Reading a nanobody interface with a Nif11 domain-containing protein

The starting design is a 122-residue nanobody that sits against a largely helical patch of a Nif11 domain-containing protein from Synechococcales. All structures and outcomes here are computer predictions, not measurements.

Target, possibly a single domain of the protein: MASDQFYLFAALASFSTEIQEKLRRVQTPEAILEIAAQHGYEITLEQLSYYADRLNGEHWIWVNKGEAWRKRFFAKERQLDLQSA

Starting nanobody: QVQLQESGGGSVQAGGSLTLSCAASGYDDDLDIMGWFRQAPGKENEGVAAIIIGSGGTTYADSVKGRFTISRDNAKDTVYLRMNSLKPEDTAIYYCASDNLLRNIFGNFKYWGQGTQVTVSS

Co-folded model of the target and the binder:
């Protein structure tokens, strides 16, 4: 599943220092969606999670942290947070 | 091998307009994006605009939104950057670049032109 908006946001993130600084500070995948929306791009968690292992830029918080960390970032922490109300 | 050649640079007064062209020759099936970057004296290279080759979707750096327009011809071998309302801070060498968005070297475009100078005087 691919969308021009995801591809265009990923390209913008690769050359925008403003967006890279924001991306380095995220604590959740949803924060990335919010950054994209602030810049006019609608992306989904499904897209982000699906492509995450192919995104190489150091501005993606999971790069160089290993597969287990990346999967935890996208899955279990978010589900547990929603359940703990 | 893909070769990229920029043209259309020059000198213009602030408020003026220029259109840059980037002609691509050669072949690489994996390419799906073309873009423009610029480097001002003493500054790092920065992205300006990009276009998805197949669909024509575009993205712009915040500093040029509303002033610059990236486009392509129907054969998809030439990309244009129409620059309106130019400011002295737009002065830079402008480079055309091309790549595949899903390659594991995102952020470092694979093919680059040699650059064309744009100078905007006040």
């Amino acid at each position: 599943m691919a969308s021009d908006q995801f591809y265009l946001f990923a390209a913008l993130a690769s050359f925008s220092t403003e967006i890279q600084e924001k991306l380095r500070r995220v604590q959740t995948p949803e924060a990335i969606l919010e950054i994209a929306a602030q810049h006019g791009y609608e992306i989904t968690l499904e897209q982000l999670s699906y492509y995450a292992d192919r995104l190489n830029g150091e501005h993606w918080i999971w790069v160089n942290k290993g597969e287990a960390w990346r999967k935890r970032f996208f899955a279990k922490e978010r589900q547990l947070d929603l359940q703990s109300a | 091998q893909v070769q990229l050649q920029e043209s259309g640079g020059g000198s213009v007064q602030a408020g003026g307009s220029l259109t840059l062209s980037c002609a691509a020759s050669g072949y690489d099936d994996d390419l799906d994006i073309m873009g423009w970057f610029r480097q001002a004296p003493g500054k790092e290279n920065e992205g300006v605009a990009a276009i998805i080759i197949g669909s024509g979707g575009t993205t712009y750096a915040d500093s040029v939104k509303g002033r610059f327009t990236i486009s392509r011809d129907n054969a998809k071998d030439t990309v244009y950057l129409r620059m309106n309302s130019l400011k002295p801070e737009d002065t830079a060498i402008y480079y055309c670049a091309s790549d595949n968005l899903l390659r594991n070297i995102f952020g470092n475009f694979k093919y680059w032109g040699q650059g064309t100078q744009v100078t905007v005087s006040s």

Residues are numbered sequentially along each chain, without an antibody numbering scheme. In the binder's CDR2 loop, Ile52 and Thr59 rest on target Leu8, while Ser55 and Thr59 hydrogen-bond to target Asp4 and Tyr41, respectively. In CDR3, Leu101 and Leu102 lie against target Tyr7, Leu102 also reaches Tyr51, and Phe106 meets target Ala10 and Leu55. The binder's framework Asp62 sits near the like charge of target Glu18. Each step alters the binder and is compared with the baseline, the best design up to that point.

Q: What does Gly57→Tyr in CDR2 do?

A: It is predicted to impair binding. The glycine only grazes target Asp4 and Leu8, and with tyrosine the model cannot place the binder reliably. There may be too little room for a ring beside the target helix. Gly57 stays.

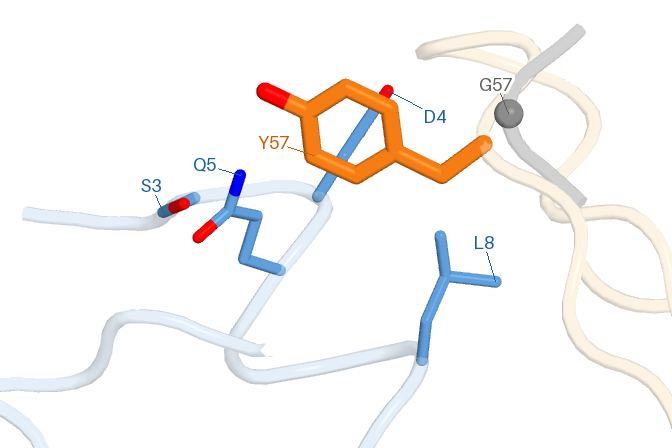
Gly57→Tyr laid onto the earlier pose near target Asp4 and Leu8, with the old side chain gray, the new one orange and target residues blue. Throughout, dashed lines are the polar contacts of just the one model drawn; a bond that most other predictions lack is treated as absent in the text.

Q: How does Gly107→Arg in CDR3 fare?

A: It ranks about level with the baseline. The glycine brushes target Ser14, while the arginine finds no lasting partner and probably points into solvent. The substitution is not kept.

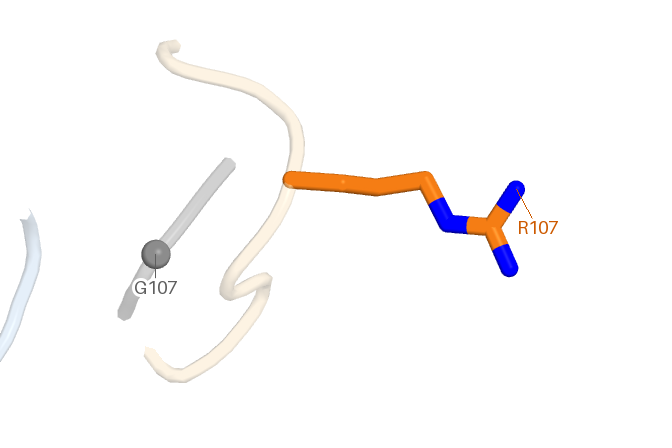
Gly107→Arg, with the old binder laid onto the new pose and no target residue near enough to draw.

Q: What happens when Gly57→Ile and Thr59→Trp in CDR2 join Gly107→Gln in CDR3?

A: The variant is less likely to bind, by the model, and is dropped. No dependable pose emerges. Tryptophan removes the small hydroxyl-bearing side chain that bonds to target Tyr41, and isoleucine adds bulk near target Asp4 and Leu8. Crowding is plausible, but no single substitution can be blamed.

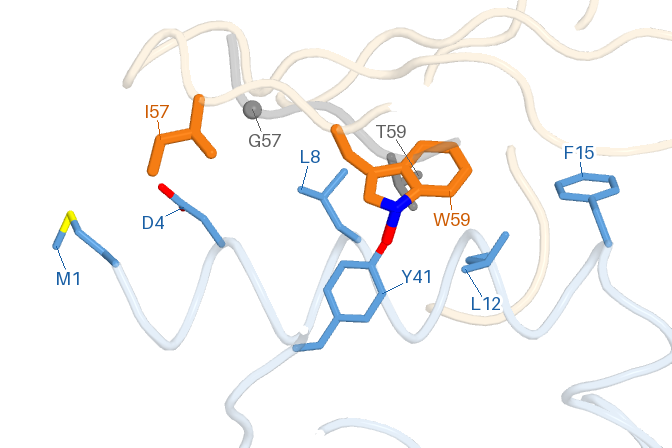
Thr59→Trp and Gly57→Ile, with target Asp4, Leu8, Leu12, Phe15 and Tyr41.

Q: What comes of Asp29→Glu in CDR1 with Leu101→Ile and Leu102→Arg in CDR3?

A: Predicted binding is essentially unchanged, and the baseline stands. Position 29 has no steady contact in either form, and Ile101 lies against target Tyr7 as leucine does. Arg102 only skims Tyr7 and gives up the packing on target Tyr51, which suggests that this contact is dispensable here.

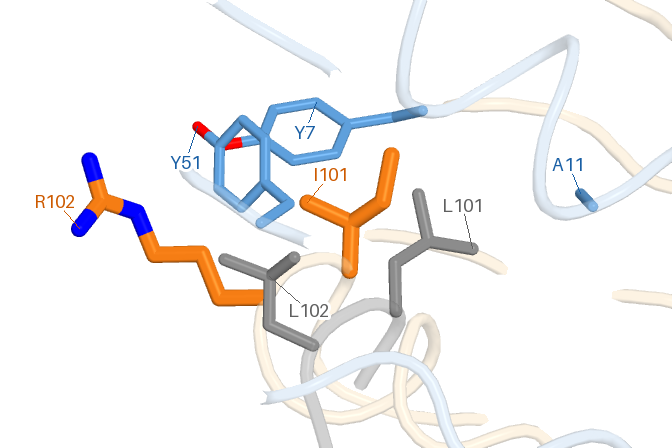
Leu102→Arg and Leu101→Ile, with target Tyr7, Ala11 and Tyr51.

Q: How do Asp29→Leu and Ile33→Met, both in CDR1, affect the design?

A: The pair is predicted to improve binding, and both enter the baseline. Position 29 still has no steady contact, and position 33 trades a light touch on target Ala11 for one on Tyr7. Elsewhere, binder Ala50 gains packing against target Phe15. Flexible methionine may let the hydrophobic surfaces settle together, although neither substitution is tested alone.

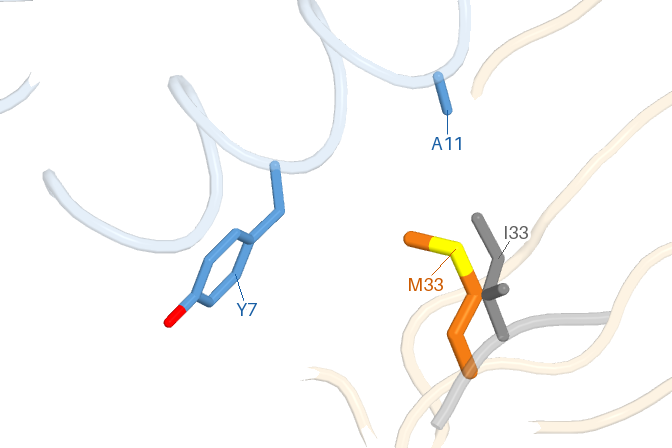
Ile33→Met, with target Tyr7 and Ala11.

Q: What follows from Ile52→Trp in CDR2 together with Leu102→Trp in CDR3?

A: The variant ranks far lower and is discarded. In the baseline, Ile52 nestles against target Asp4, Tyr7 and Leu8, and Leu102 just reaches Tyr7. With both tryptophans, the model finds no convincing arrangement. A large, rigid ring may overfill the space at 52, though 102 could also contribute.

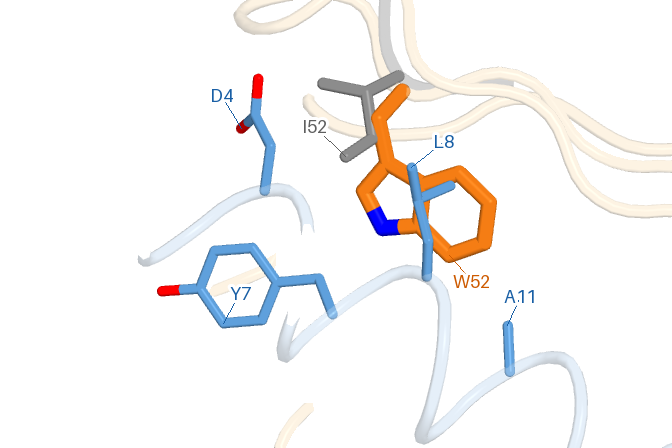
Ile52→Trp laid onto the earlier pose, with target Asp4, Tyr7, Leu8 and Ala11.

Q: What about Ile52→Ala in CDR2, with Leu101→Ile and Gly107→Tyr in CDR3?

A: This set is expected to hurt and is not kept. Ala52 still meets target Asp4 and Leu8 but no longer reaches Tyr7, while Ile101 stays on that ring. Tyr107 gains packing on target Asn56, and binder Phe106 on target Ala11. A gap left by the short alanine may outweigh these gains, but the effects cannot be separated.

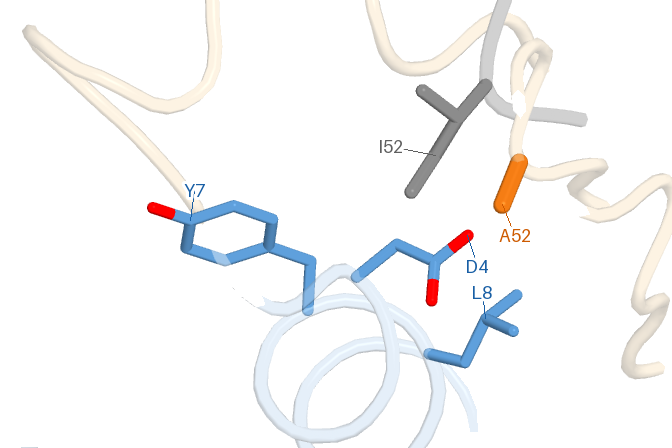
Ile52→Ala, with target Asp4, Tyr7 and Leu8.

Q: What is the effect of Ile105→Gly in CDR3?

A: The variant is more likely to bind, by the model, and becomes the baseline. Isoleucine packs against target Tyr7, Tyr51 and Leu55, whereas glycine merely brushes Arg54 and Asn56. The binder shifts, so that its Asp32 hydrogen-bonds to target Tyr7 and its Leu101 meets target Ala11 and Ser14. In exchange, binder Ile52 and Ser55 lose target Asp4, and Thr59 leaves target Leu8. Glycine's small size and backbone freedom probably let CDR3 settle more favorably against the target loop.

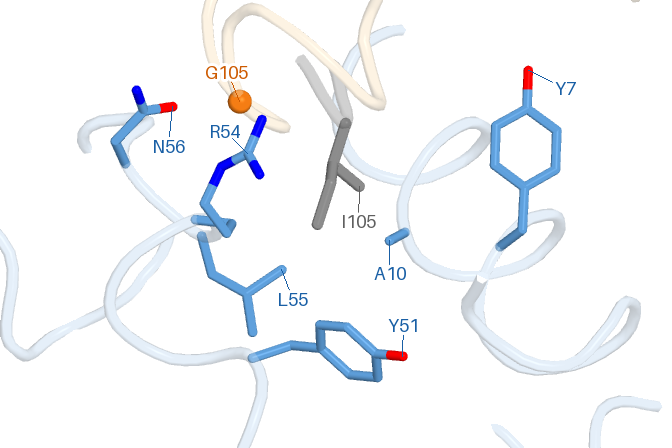
Ile105→Gly, with target Tyr7, Tyr51, Arg54, Leu55 and Asn56.

Q: Where does Ile53→Met in CDR2 leave the design?

A: It ranks lower, so Ile53 remains. Neither side chain holds a steady target contact, leaving no direct explanation. Binder Ser55 and Thr59 gain hydrogen bonds to target Asp4 and Tyr41, but Leu101 loses target Ala11 and Ser14, and Phe106 also loses Ala11. Ile53 may help by supporting the shape of its loop.

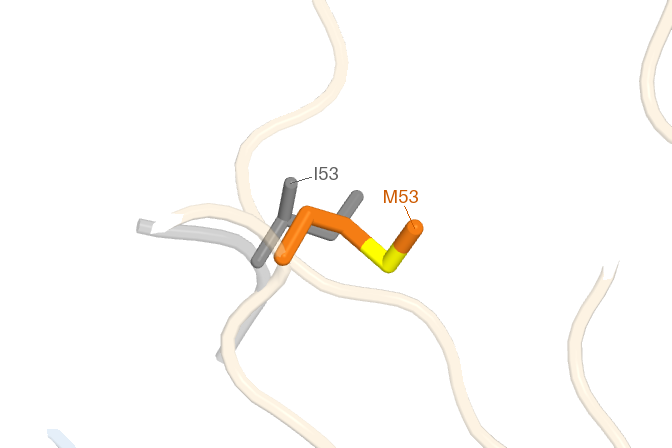
Ile53→Met, with the old binder laid onto the new pose and no target residue within drawing range.

Q: How does CDR3 respond to Leu101→Met, Asn104→Pro and Phe106→Ala?

A: The combination is predicted to impair binding and is set aside. In the baseline, Phe106 lies against target Tyr7, Ala10, Ala11 and Leu55, with hydrogen bonds involving backbone atoms to target Arg54, Asn56 and Trp60. Ala106 barely reaches Arg54 and Asn56. Pro104, which has no backbone NH, loses the hydrogen bond to Asn56, and Met101 only skims target Tyr7 and Ala10 as the pose moves. Losing the aromatic anchor is a likely cause, though it is not isolated.

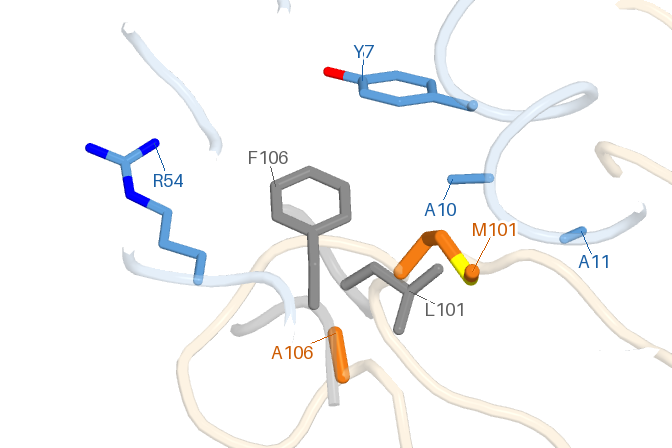
Phe106→Ala and Leu101→Met, with the old binder laid onto the new pose beside target Tyr7, Ala10, Ala11 and Arg54.

Q: What do Met33→Asp in CDR1, Ile52→Leu in CDR2 and Leu101→Ile in CDR3 do together?

A: They are expected to hurt badly, and none is kept. Met33 rests on target Ala11, but Asp33 makes no steady contact. Leu52 extends from target Tyr7 to Asp4 and Leu8, while Ile101 keeps target Ala11 and loses Ser14. The binder shifts, taking its Ala50 and Thr59 off target Phe15. A carboxylate facing a hydrophobic surface is the chemical suspect, although the other substitutions may share the cost.

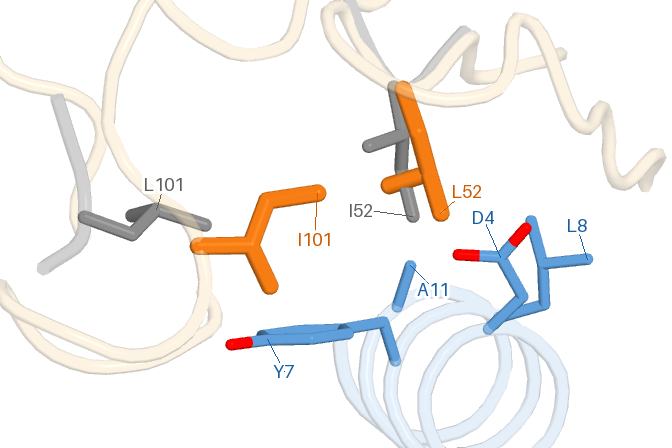
Ile52→Leu and Leu101→Ile, with the old binder laid onto the new pose beside target Asp4, Tyr7, Leu8 and Ala11.

Q: How does Leu102→Arg in CDR3 fare by itself?

A: It ranks lower, and leucine stays. The backbone hydrogen bond to target Arg54 survives, but the packing on target Tyr7 goes, and binder Leu101 and Phe109 both leave target Ser14. Arginine here is tolerated in the earlier combination, so its cost seems to depend on context. In this pose it may put a positive charge too near Arg54.

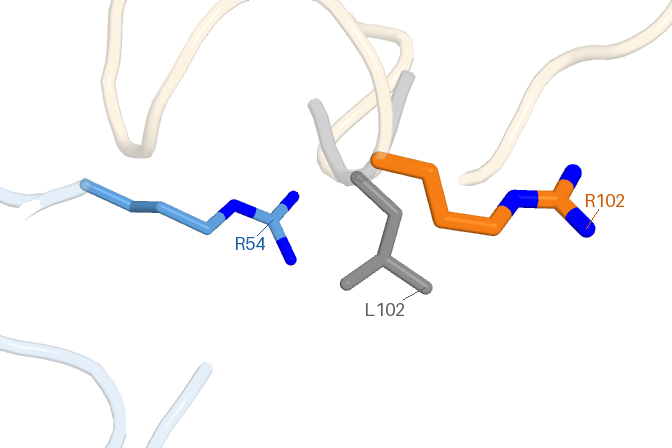
Leu102→Arg, with the old binder laid onto the new pose beside target Arg54.

Q: What does the model make of Gly105→Tyr in CDR3?

A: It finds the variant less likely to bind, so Gly105 is retained. Tyrosine loses glycine's light contact with target Arg54 and Asn56 and finds no steady replacement. The pose shifts, restoring the starting contacts of binder Ser55 and Thr59 but breaking the bond from Asp32 to target Tyr7. With isoleucine and tyrosine both ranking below glycine, bulk seems unwelcome here.

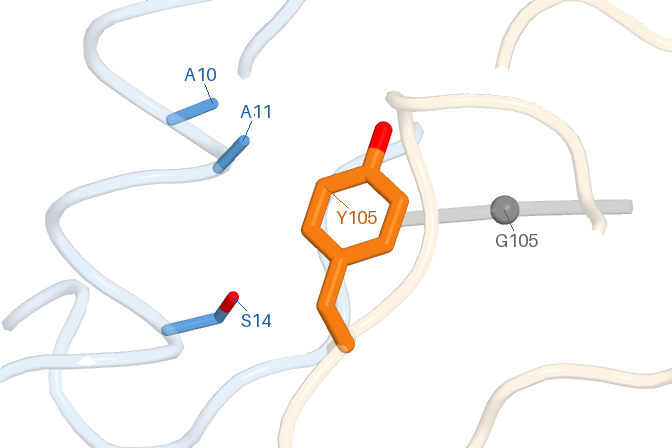
Gly105→Tyr, with the old binder laid onto the new pose beside target Ala10, Ala11 and Ser14.

Q: What results from Thr59→Lys in CDR2?

A: It is predicted to impair binding severely and is rejected. The baseline threonine fits against target Leu12 and Phe15. Lysine instead lies along target Leu8 and Tyr41 and hydrogen-bonds to the backbone of Gly40. The binder moves, its Ala50 leaving target Phe15 and its Leu101 leaving target Ala11 and Ser14. A long, charged side chain appears to suit this hydrophobic spot poorly, despite the new bond.

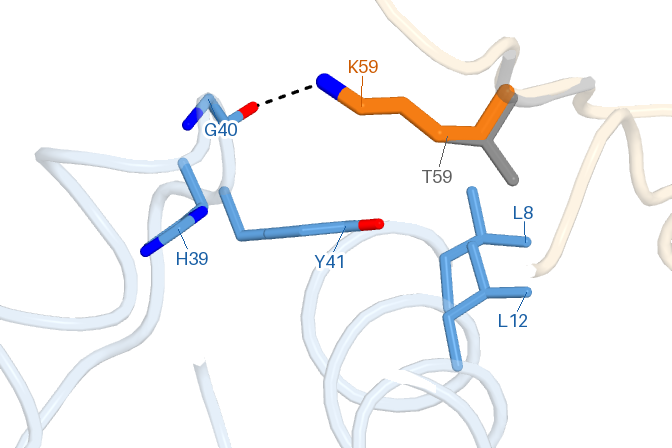
Thr59→Lys, with the old binder laid onto the new pose beside target Leu8, Leu12, His39, Gly40 and Tyr41.

Q: What happens with Met34→Ile in CDR1 plus Leu101→Val and Lys110→Glu in CDR3?

A: The variant ranks higher, and all three carry forward. Positions 34 and 110 have no steady target contact before or after. As the pose shifts, position 101 moves from target Ala11 and Ser14 to Tyr7 and gains a backbone hydrogen bond to target Arg54. Binder Met33 also settles on Tyr7, and framework Gly47 bonds backbone to backbone with target Phe15, while Asp32 loses its hydrogen bond to Tyr7 and Leu102 its packing there. Compact valine may allow a closer fit, but indirect effects from the other two remain possible.

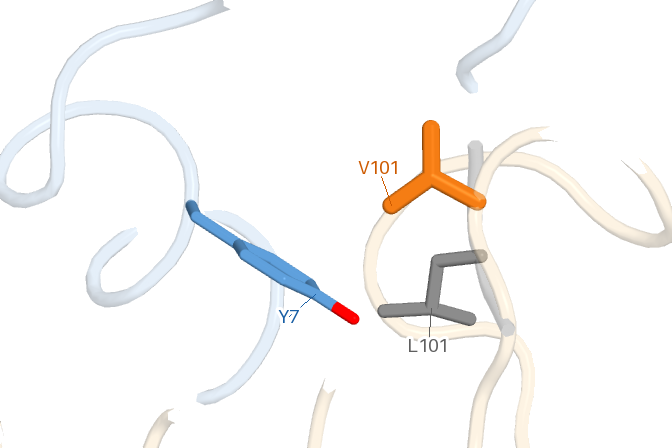
Leu101→Val, with the old binder laid onto the new pose beside target Tyr7.

Q: How do Asp32→Ile in CDR1 and Val101→Trp in CDR3 compare with the baseline?

A: They rank much lower and are not adopted. Asp32 lies against target Tyr7, whereas Ile32 has no steady contact. Trp101 preserves valine's contacts with target Tyr7 and Arg54. Binder Phe106 gains target Leu55, but Gly47 loses its bond to target Phe15. These modest changes do not fully explain so large a drop.

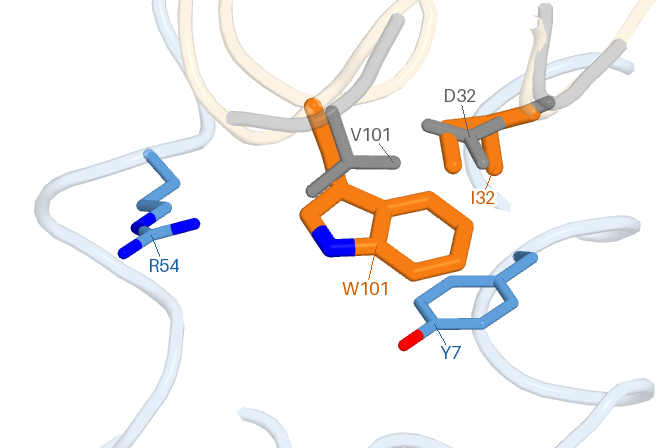
Val101→Trp and Asp32→Ile, with target Tyr7 and Arg54.

The best design overall carries Asp29→Leu, Ile33→Met, Met34→Ile, Leu101→Val, Ile105→Gly and Lys110→Glu. It ranks far above the start, and its predicted interface is confident.

Final nanobody: QVQLQESGGGSVQAGGSLTLSCAASGYDLDLDMIGWFRQAPGKENEGVAAIIIGSGGTTYADSVKGRFTISRDNAKDTVYLRMNSLKPEDTAIYYCASDNVLRNGFGNFEYWGQGTQVTVSS

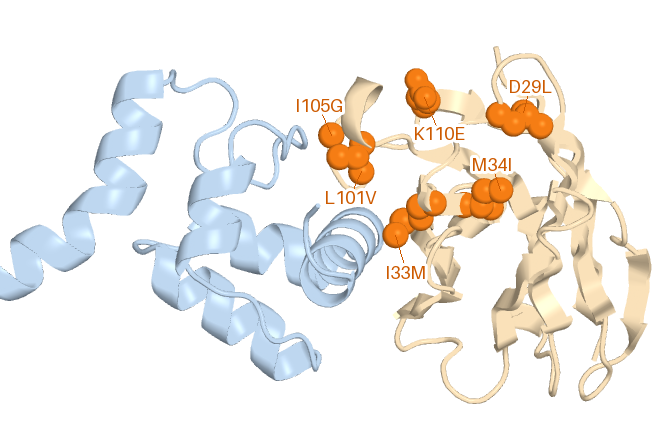
The whole final complex, with the target pale blue, the binder pale orange and side chains that differ from the start as orange spheres.

The predictions favor a binder that surrounds target Tyr7 and covers Phe15. Binder Asp32, Met33, Ile52, Val101 and Phe106 pack around Tyr7, and Asp99 hydrogen-bonds to it. Binder Phe37, Ala50 and Thr59 cover Phe15, with Gly47 bonding to its backbone. Ser55 and Thr59 add hydrogen bonds to target Asp4 and Tyr41, though these also appear in lower-ranked variants. In CDR3, Val101, Leu102, Asn104 and Phe106 hold the target loop at Arg54 and Asn56 through hydrogen bonds involving the backbone.

The preferred side chains are moderately sized and hydrophobic at binder positions 33, 52, 101 and 102, aromatic at 106, and small and uncharged at 59, with glycine at 57 and 105 and isoleucine retained at 53. Several of these preferences rest on combined substitutions and are tentative. The predictions argue against bulk at 57 or 105, lysine at 59 and, in the later pose, arginine at 102. Less directly, they also disfavor a charge at 33 and tryptophan anywhere it is tried in this interface.